Mutating a nanobody against serine acetyltransferase

Our target is serine acetyltransferase from Bacillota: MATMIWSLNIALHSCDISPEAIIGKGFKIYHSVGIVIGNVRIGENLKIFQNVTIGSAVNNREKMIGDNVCLFSGCCVLNKIGDNVVVGANSVVLDEFPSNVTIAGIPAKIIKTKKAKLLNKAHIKKMGSLQQGM

The starting nanobody, numbered sequentially along its chain, is: QVQLQESGGGLVQAGGSLRLSCAASGNIFRINVMGWYRQAPGKERELVAGINPNGASNYADSVKGRFTISRDNAKNTVYLQMNSLKPEDTAVYYCAVIAFVSRRNLRIYRYWGQGTQVTVSS

Here is the predicted structure of the unmutated complex.
Amino acid sequence: MATMIWSLNIALHSCDISPEAIIGKGFKIYHSVGIVIGNVRIGENLKIFQNVTIGSAVNNREKMIGDNVCLFSGCCVLNKIGDNVVVGANSVVLDEFPSNVTIAGIPAKIIKTKKAKLLNKAHIKKMGSLQQGM
Amino acid sequence: QVQLQESGGGLVQAGGSLRLSCAASGNIFRINVMGWYRQAPGKERELVAGINPNGASNYADSVKGRFTISRDNAKNTVYLQMNSLKPEDTAVYYCAVIAFVSRRNLRIYRYWGQGTQVTVSS
Repeated sequence: MATMIWSLNIALHSCDISPEAIIGKGFKIYHSVGIVIGNVRIGENLKIFQNVTIGSAVNNREKMIGDNVCLFSGCCVLNKIGDNVVVGANSVVLDEFPSNVTIAGIPAKIIKTKKAKLLNKAHIKKMGSLQQGM
Repeated sequence: QVQLQESGGGLVQAGGSLRLSCAASGNIFRINVMGWYRQAPGKERELVAGINPNGASNYADSVKGRFTISRDNAKNTVYLQMNSLKPEDTAVYYCAVIAFVSRRNLRIYRYWGQGTQVTVSS
């Protein structure tokens, strides 16, 4: 509720969020310029960067974006994605994707699958690189 | 709704160039992604090039260095400059657009053009 009001105050200059959007707690906007969020349902702890577009090509009454999702700058999410998904910069998500993946490209494809908390060093290193380079 | 007007296809000799255009018009709030797909006989439709509002673009490996996508946001038009054309570039080329149709209850639609034939003779 408070997060939604904060986002709407920013919308005068930087983002356009549907008043019908349902966004869980912990929503963080790192750079609010050019953000567009349609009439969608989103889980908790969404993190988004500038120029991110979220919407559905299909009527959606269920959660379209899961929990703990990170949407890097310029990406466009037009279909369902699960929990713990990272969407790379400038990517276009046209297909549905499961939880625990990193996806990128135009159109987006899975480029990495995350495993449970027993992560090896290489996996952790790649996650760090996505934060830096995406 | 959104209407797409494609132009620029045709017959060209190998090594030649063509420029495709696609203008989107209609009841549009915002166009997010524009691009081109192609479909050769007996093959699946494949992405050729896409471009987002920031000008970031992506290309199929088979066309990198030869094709250039660009957009004119004021005209809602996408262009595909195709250079050094090869017979294997022969296909129907389809304009693809992702558009926002309503500001109040934001709706996102994906639109396809009718396609334009590109034929590259040897």

Every structure and binding effect described here comes from computation, and none has been measured.

We begin with Asn32→Ile in the binder's CDR1 loop and Gly50→Ile in CDR2, and predicted affinity rises. Position 32 moves from the target's Cys76 to its Thr53, while Ile50 rests against target Ile106, which glycine hardly reached. The pose also shifts, bringing binder Pro53 to Cys76 and letting binder Asn54 hydrogen-bond to target Asn90. Added hydrophobic contact plausibly helps, though we cannot separate the mutations. Both enter the baseline, the best design so far, from which each new mutant is made.

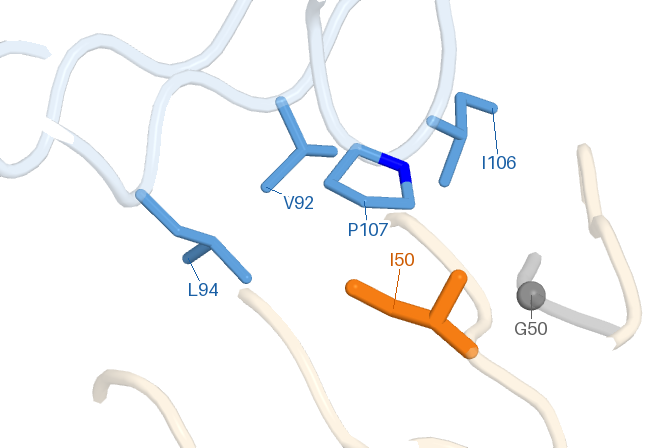
Gly50→Ile near target Ile106 and Pro107, with the old side chain gray, the new one orange and target residues blue. The close-ups each come from a single predicted structure, whose polar contacts are dashed; the description keeps to bonds found in a majority of the models.

Next come Asn58→Tyr in CDR2 and Arg107→Asn in CDR3, which rank worse than the baseline. Tyrosine touches target Ile106 and Pro107 but gives up the hydrogen bond that Asn58 makes to the Ile106 backbone. Position 107 has no lasting contact either way, so the missing bond is the likelier cause. We keep neither mutation.

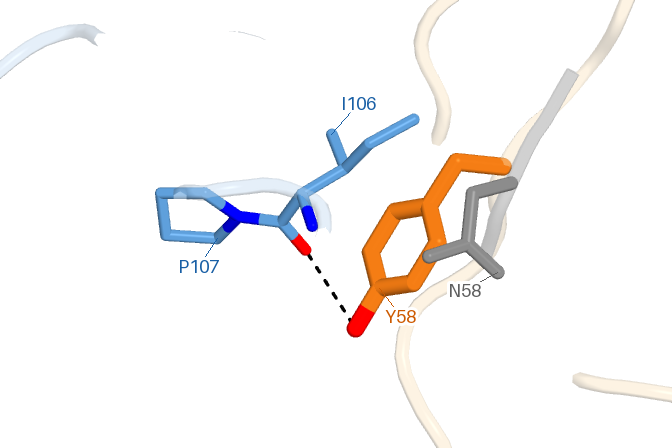
Asn58→Tyr beside target Ile106 and Pro107, with the old binder laid onto the new pose.

Arg30→Glu in CDR1 with Ile98→His in CDR3 is computed to be favorable. Position 30 loses a faint contact with target Val36, while His98 settles against target Leu78, which isoleucine only brushed. Elsewhere, binder Ile32 gains the target's Cys76, and binder Phe100 gains its Val36 and Thr53, suggesting that the loops sit more snugly. Both mutations go forward.

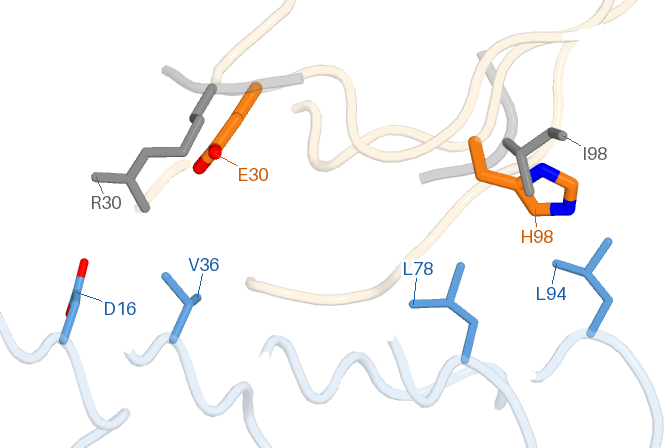
Ile98→His and Arg30→Glu with target Asp16, Val36, Leu78 and Leu94.

With Ile50→Gly and, in CDR3, Ile108→Leu, predicted affinity falls sharply. In the baseline, Ile50 covers target Ile106, and Ile108 lies against target Gly55, Ser56 and Leu78, its backbone hydrogen-bonded to that of Ser56. The mutant cannot be placed reliably on the target, so we cannot tell which contacts give way. The baseline stands.

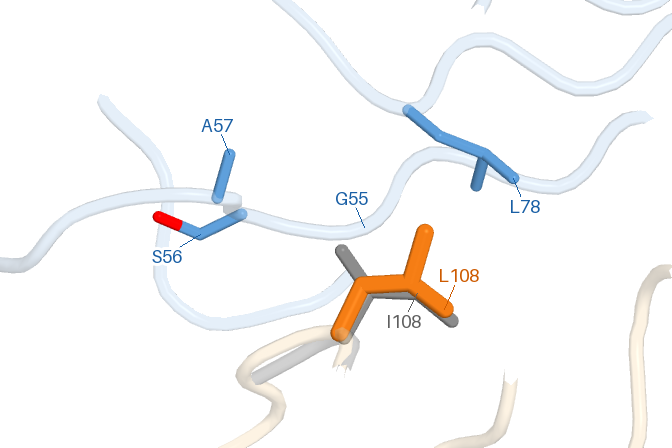
Ile108→Leu near target Gly55, Ser56 and Leu78, with the mutant laid onto the earlier design's pose.

Now take Val33→Phe in CDR1 with Pro53→Val and Ser57→Asn in CDR2, a mutant that ranks far worse and is dropped. Phenylalanine reaches the same target residues as valine, Leu78 and Val92. Binder positions 53 and 32 both leave target Cys76, position 57 stops grazing target Ile106, and binder Asn52 loses its hydrogen bond to the target's Asn90 backbone. Perhaps the rigid proline shapes CDR2, but any of these mutations could contribute.

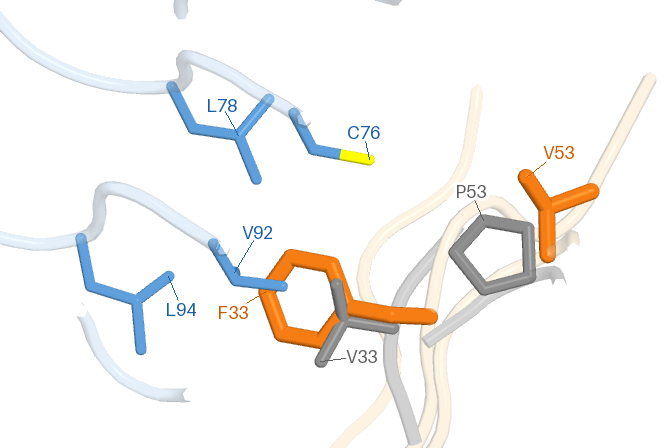
Val33→Phe and Pro53→Val with target Cys76, Leu78 and Val92.

Ile32→Gly with Ile50→Leu is predicted to be neutral. Glycine gives up the target's Thr53 and Cys76, while leucine keeps its Ile106 and adds Pro107, and binder Ala56 comes to rest on target Asn90. The gains may offset the losses, or both mutations may matter little. We stay with the isoleucines.

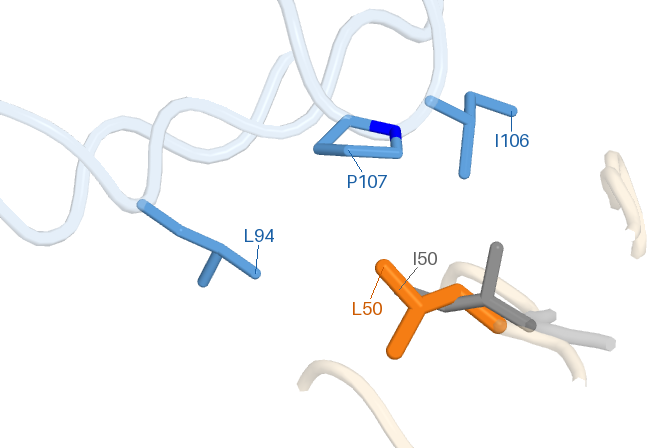
Ile50→Leu among target Leu94, Ile106 and Pro107.

Pairing Ile32→Val with Phe100→Thr in CDR3 is computed to be strongly unfavorable. Valine holds target Thr53 but not Cys76. The phenyl ring had spread across target Val36, Thr53 and Gly55, and threonine keeps none of this; binder Leu106 also loses target Gly38. A small polar side chain probably cannot replace that broad face, although the shorter valine may share the blame. Neither is retained.

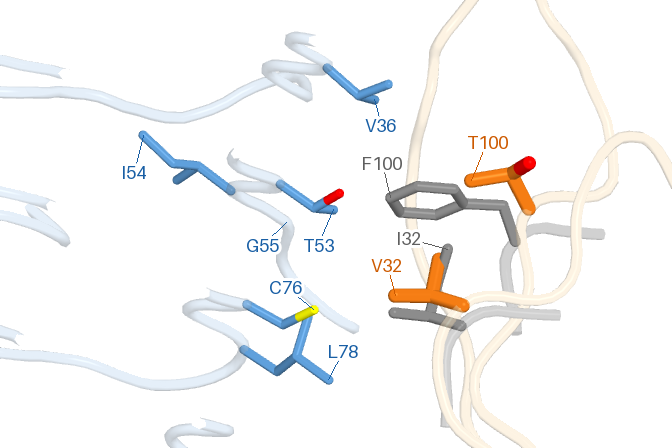
Ile32→Val and Phe100→Thr with target Val36, Thr53, Gly55 and Cys76.

For Ile32→Leu with Ile50→Val, predicted affinity falls steeply, leaving the baseline as it is. Leucine touches target Thr53 without Cys76, and valine still meets target Ile106. These modest differences do not explain so large a drop, especially as the Gly32 mutant also lacked the Cys76 contact.

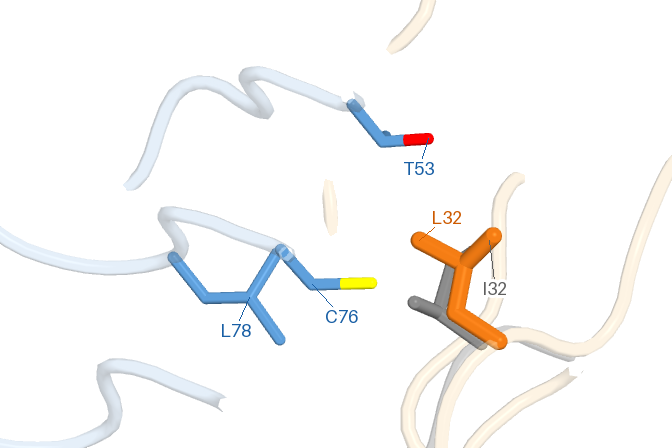
Ile32→Leu beside target Thr53, Cys76 and Leu78.

The combination of Ile32→Asn and Asn58→Val is predicted to be highly deleterious. Asn32 hydrogen-bonds to target Thr53 but lets go of Cys76. Val58 stays against target Ile106, yet its side chain has no polar group to offer the backbone there. Once more, losing that bond accompanies a poorer result, and we discard the pair.

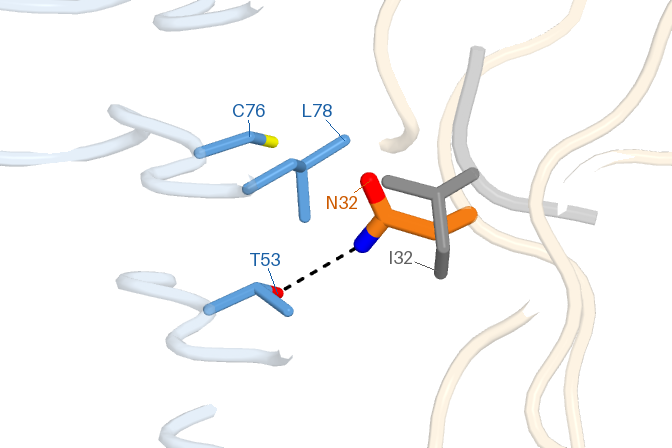
Ile32→Asn with target Thr53, Cys76 and Leu78.

Ile32→His with Pro53→Gly ranks much worse and is set aside. Histidine forms a hydrogen bond to the target's Thr53, but neither mutated position now reaches its Cys76, and binder Phe100 slips off target Gly55. The new bond apparently cannot make up for uncovering Cys76, or for the flexibility glycine may bring to CDR2.

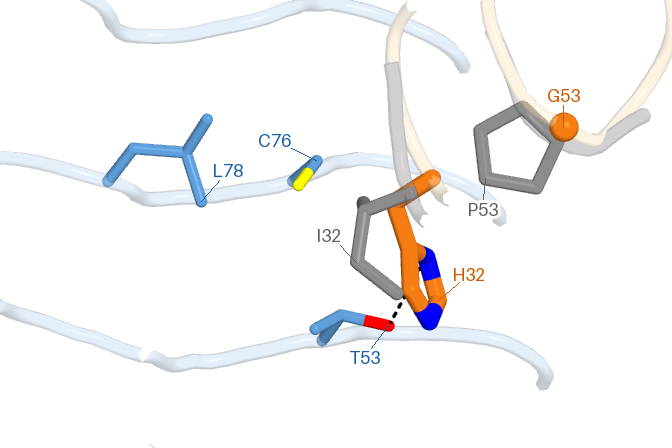
Binder Ile32→His and Pro53→Gly near target Thr53, Cys76 and Leu78.

When Asn52→Thr in CDR2 joins His98→Ile, predicted affinity falls. Threonine exchanges a hydrogen bond with the target's Asn90 backbone for contact with its Ile106. Position 98 moves from target Leu78 to Leu94, and binder Phe100 comes away from target Val36, Thr53 and Gly55. Either the lost bond or the displaced ring could be responsible, and the baseline is unchanged.

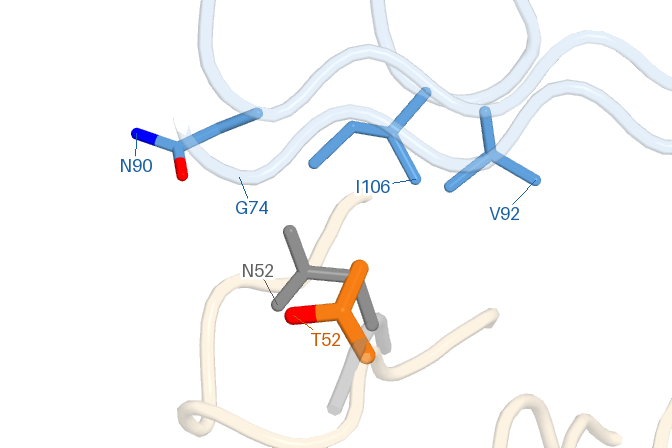
Asn52→Thr among target Asn90, Val92 and Ile106.

His98→Ile, this time with Ile50→Gly, is computed to be very unfavorable. Ile98 again lies by target Leu94, and glycine scarcely reaches target Ile106. Some contacts appear elsewhere, but binder Ile32, Pro53 and Phe100 lose target Thr53, Cys76 and Val36, respectively. Both mutants restoring Gly50 fare badly, which suggests that a side chain there helps seat the binder. We keep Ile50 and His98.

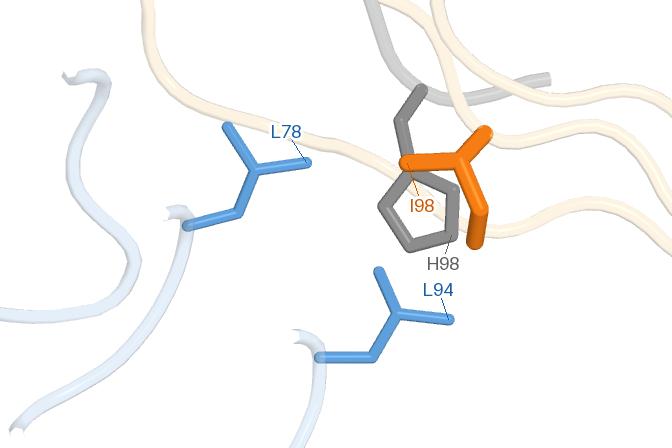
His98→Ile with target Leu78 and Leu94.

Glu30→Arg, on its own, ranks better and enters the baseline. Arginine just brushes target Val36, where glutamate had no stable contact. That hardly explains the gain, though a positive charge may be more welcome than a negative one near target Asp16. Since undoing Arg30→Glu helps, we can infer that its earlier partner, Ile98→His, supplied that pair's benefit.

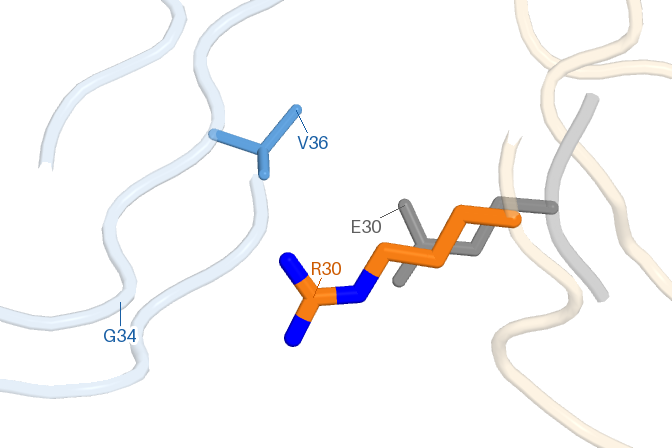
Glu30→Arg near target Gly34 and Val36.

Predicted affinity falls a long way with Asn58→Ile and Arg107→Trp. In the current baseline, both side chains hydrogen-bond to the target's backbone, Asn58 at Ile106 and Arg107 at Ala57. Hydrophobic replacements would probably sacrifice those bonds, but the mutant's placement is too uncertain for us to check. Neither goes forward.

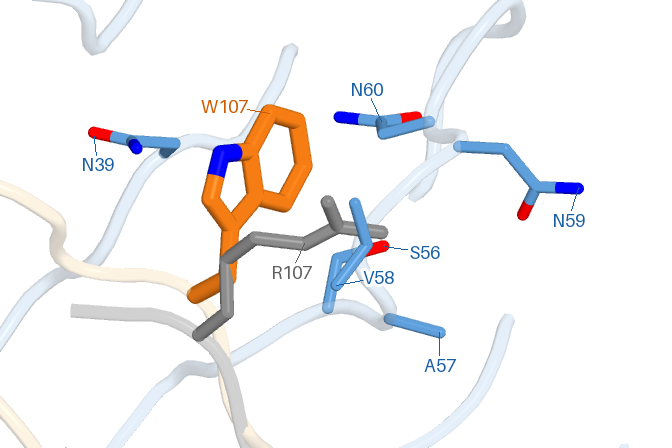
Arg107→Trp with target Asn39, Ser56, Ala57 and Val58.

Ile50→Thr together with Asn105→Phe in CDR3 is predicted to be deleterious. Threonine stays on target Ile106 and adds a hydrogen bond to its backbone, while Phe105 only skims target Ser56, where asparagine had no regular partner. Meanwhile binder Ile32 loses target Thr53, framework Leu47 loses target Pro107, and binder His98 trades target Leu78 for Leu94. This rearrangement seems to outweigh the new bond, and the baseline holds.

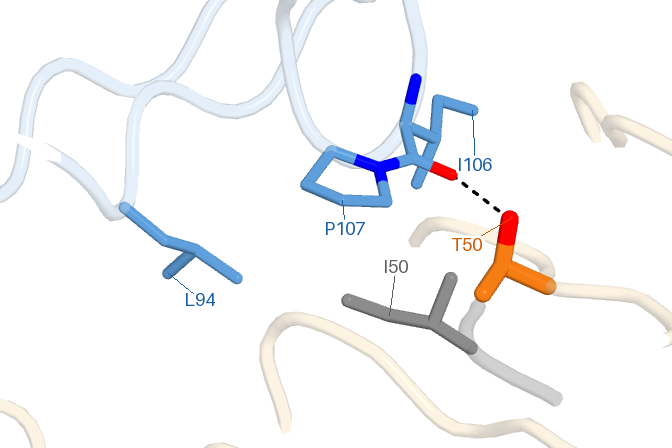
Ile50→Thr beside target Leu94, Ile106 and Pro107.

Within CDR3, His98→Ile, Asn105→Thr and Leu106→Trp are together predicted to be beneficial. Trp106 preserves leucine's contacts with target Ser18 and Gly38 and the backbone hydrogen bond with Asn39, and it also presses against target Asp16, Val36, Ile37 and Asn39. Thr105 lightly touches Asn39, and Ile98 this time stays on target Leu78. Binder Arg30 and Phe100 gain target Val36 and Gly38, respectively. The broad indole ring is a tempting explanation, but no mutant isolates it. All three join the baseline.

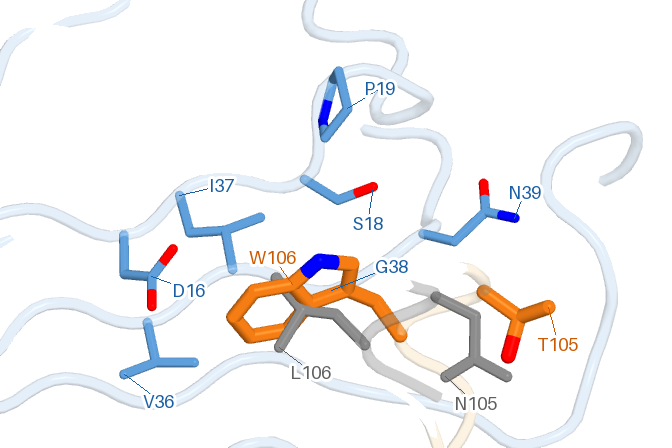
Leu106→Trp and Asn105→Thr with target Asp16, Ser18 and Val36 through Asn39.

Phe100→Tyr alone ranks far worse. Phenylalanine covers target Val36, Gly38, Thr53 and Gly55, whereas tyrosine finds no persistent contact, and binder Ala99 replaces Ile98 against target Leu78. The only chemical difference is a hydroxyl, so this site presumably lacks the room or the hydrogen-bonding partner for it. Phenylalanine stays.

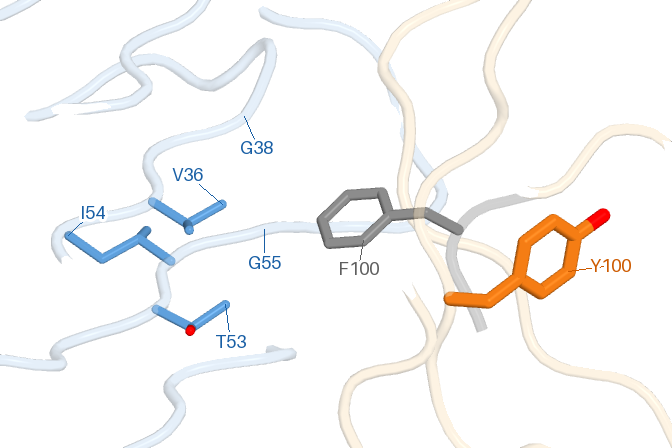
Phe100→Tyr with target Val36, Gly38, Thr53 and Gly55.

In CDR1, Phe29→Tyr with Arg30→Leu makes predicted affinity rise. Phe29 only grazed target Asp16, and tyrosine now hydrogen-bonds to it. Leucine gives up arginine's salt bridge to Asp16 but remains against target Val36. One reading is a division of labor, with the hydroxyl serving the carboxylate and leucine the nonpolar valine. Both are kept.

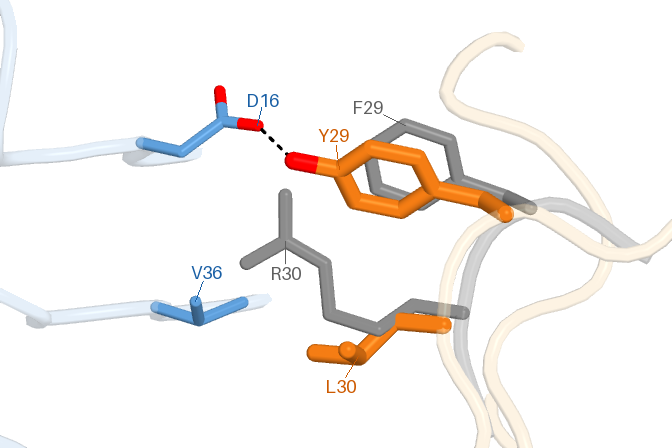
Arg30→Leu and Phe29→Tyr beside target Asp16 and Val36.

That mutant is the best design overall, ranking far better than the start, with a confidently predicted interface. It carries Phe29→Tyr, Arg30→Leu, Asn32→Ile, Gly50→Ile, Asn105→Thr and Leu106→Trp, and its sequence is: QVQLQESGGGLVQAGGSLRLSCAASGNIYLIIVMGWYRQAPGKERELVAIINPNGASNYADSVKGRFTISRDNAKNTVYLQMNSLKPEDTAVYYCAVIAFVSRRTWRIYRYWGQGTQVTVSS

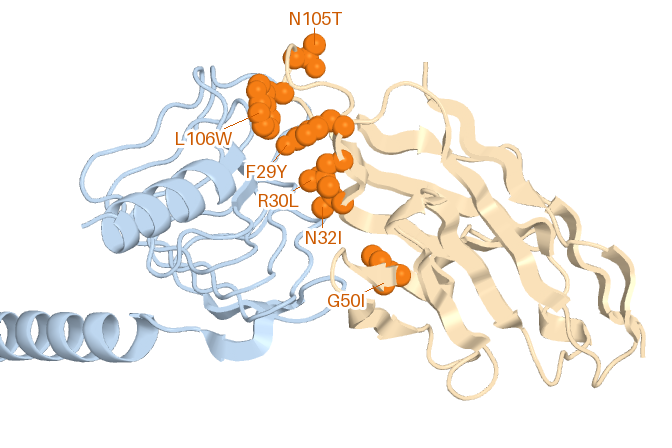
The final complex, with the target pale blue, the binder pale orange and side chains that differ from the start as orange spheres.

So what does this target want? The predictions favor aromatic CDR3 side chains over the target's surface around Val36, Gly38 and Gly55, where glycines can let a ring approach closely. Binder Phe100 has the most direct support, and Trp106 belongs to a favorable combination. Around them, the preferred design is aliphatic: binder Ile32 and Pro53 cover target Cys76, binder Ile98 and Ile108 meet target Leu78, and binder Ile50 rests on target Ile106. Leucine may also serve at 50, and histidine at 98, depending on the rest of the sequence.

The favored polar residues have definite partners: binder Asn58 bonds to the target's Ile106 backbone, binder Asn52 and Asn54 to its Asn90, and binder Tyr29 to its Asp16, with Leu30 alongside on target Val36. Single mutations argue against tyrosine at binder position 100 and glutamate at 30. Less directly, because other mutations came along, the predictions discourage shrinking Ile50, replacing Pro53, or exchanging Asn52 or Asn58 for side chains that lose the backbone bond. They also disfavor mutants that gain a hydrogen bond at 32 or 50 while giving up nonpolar contacts.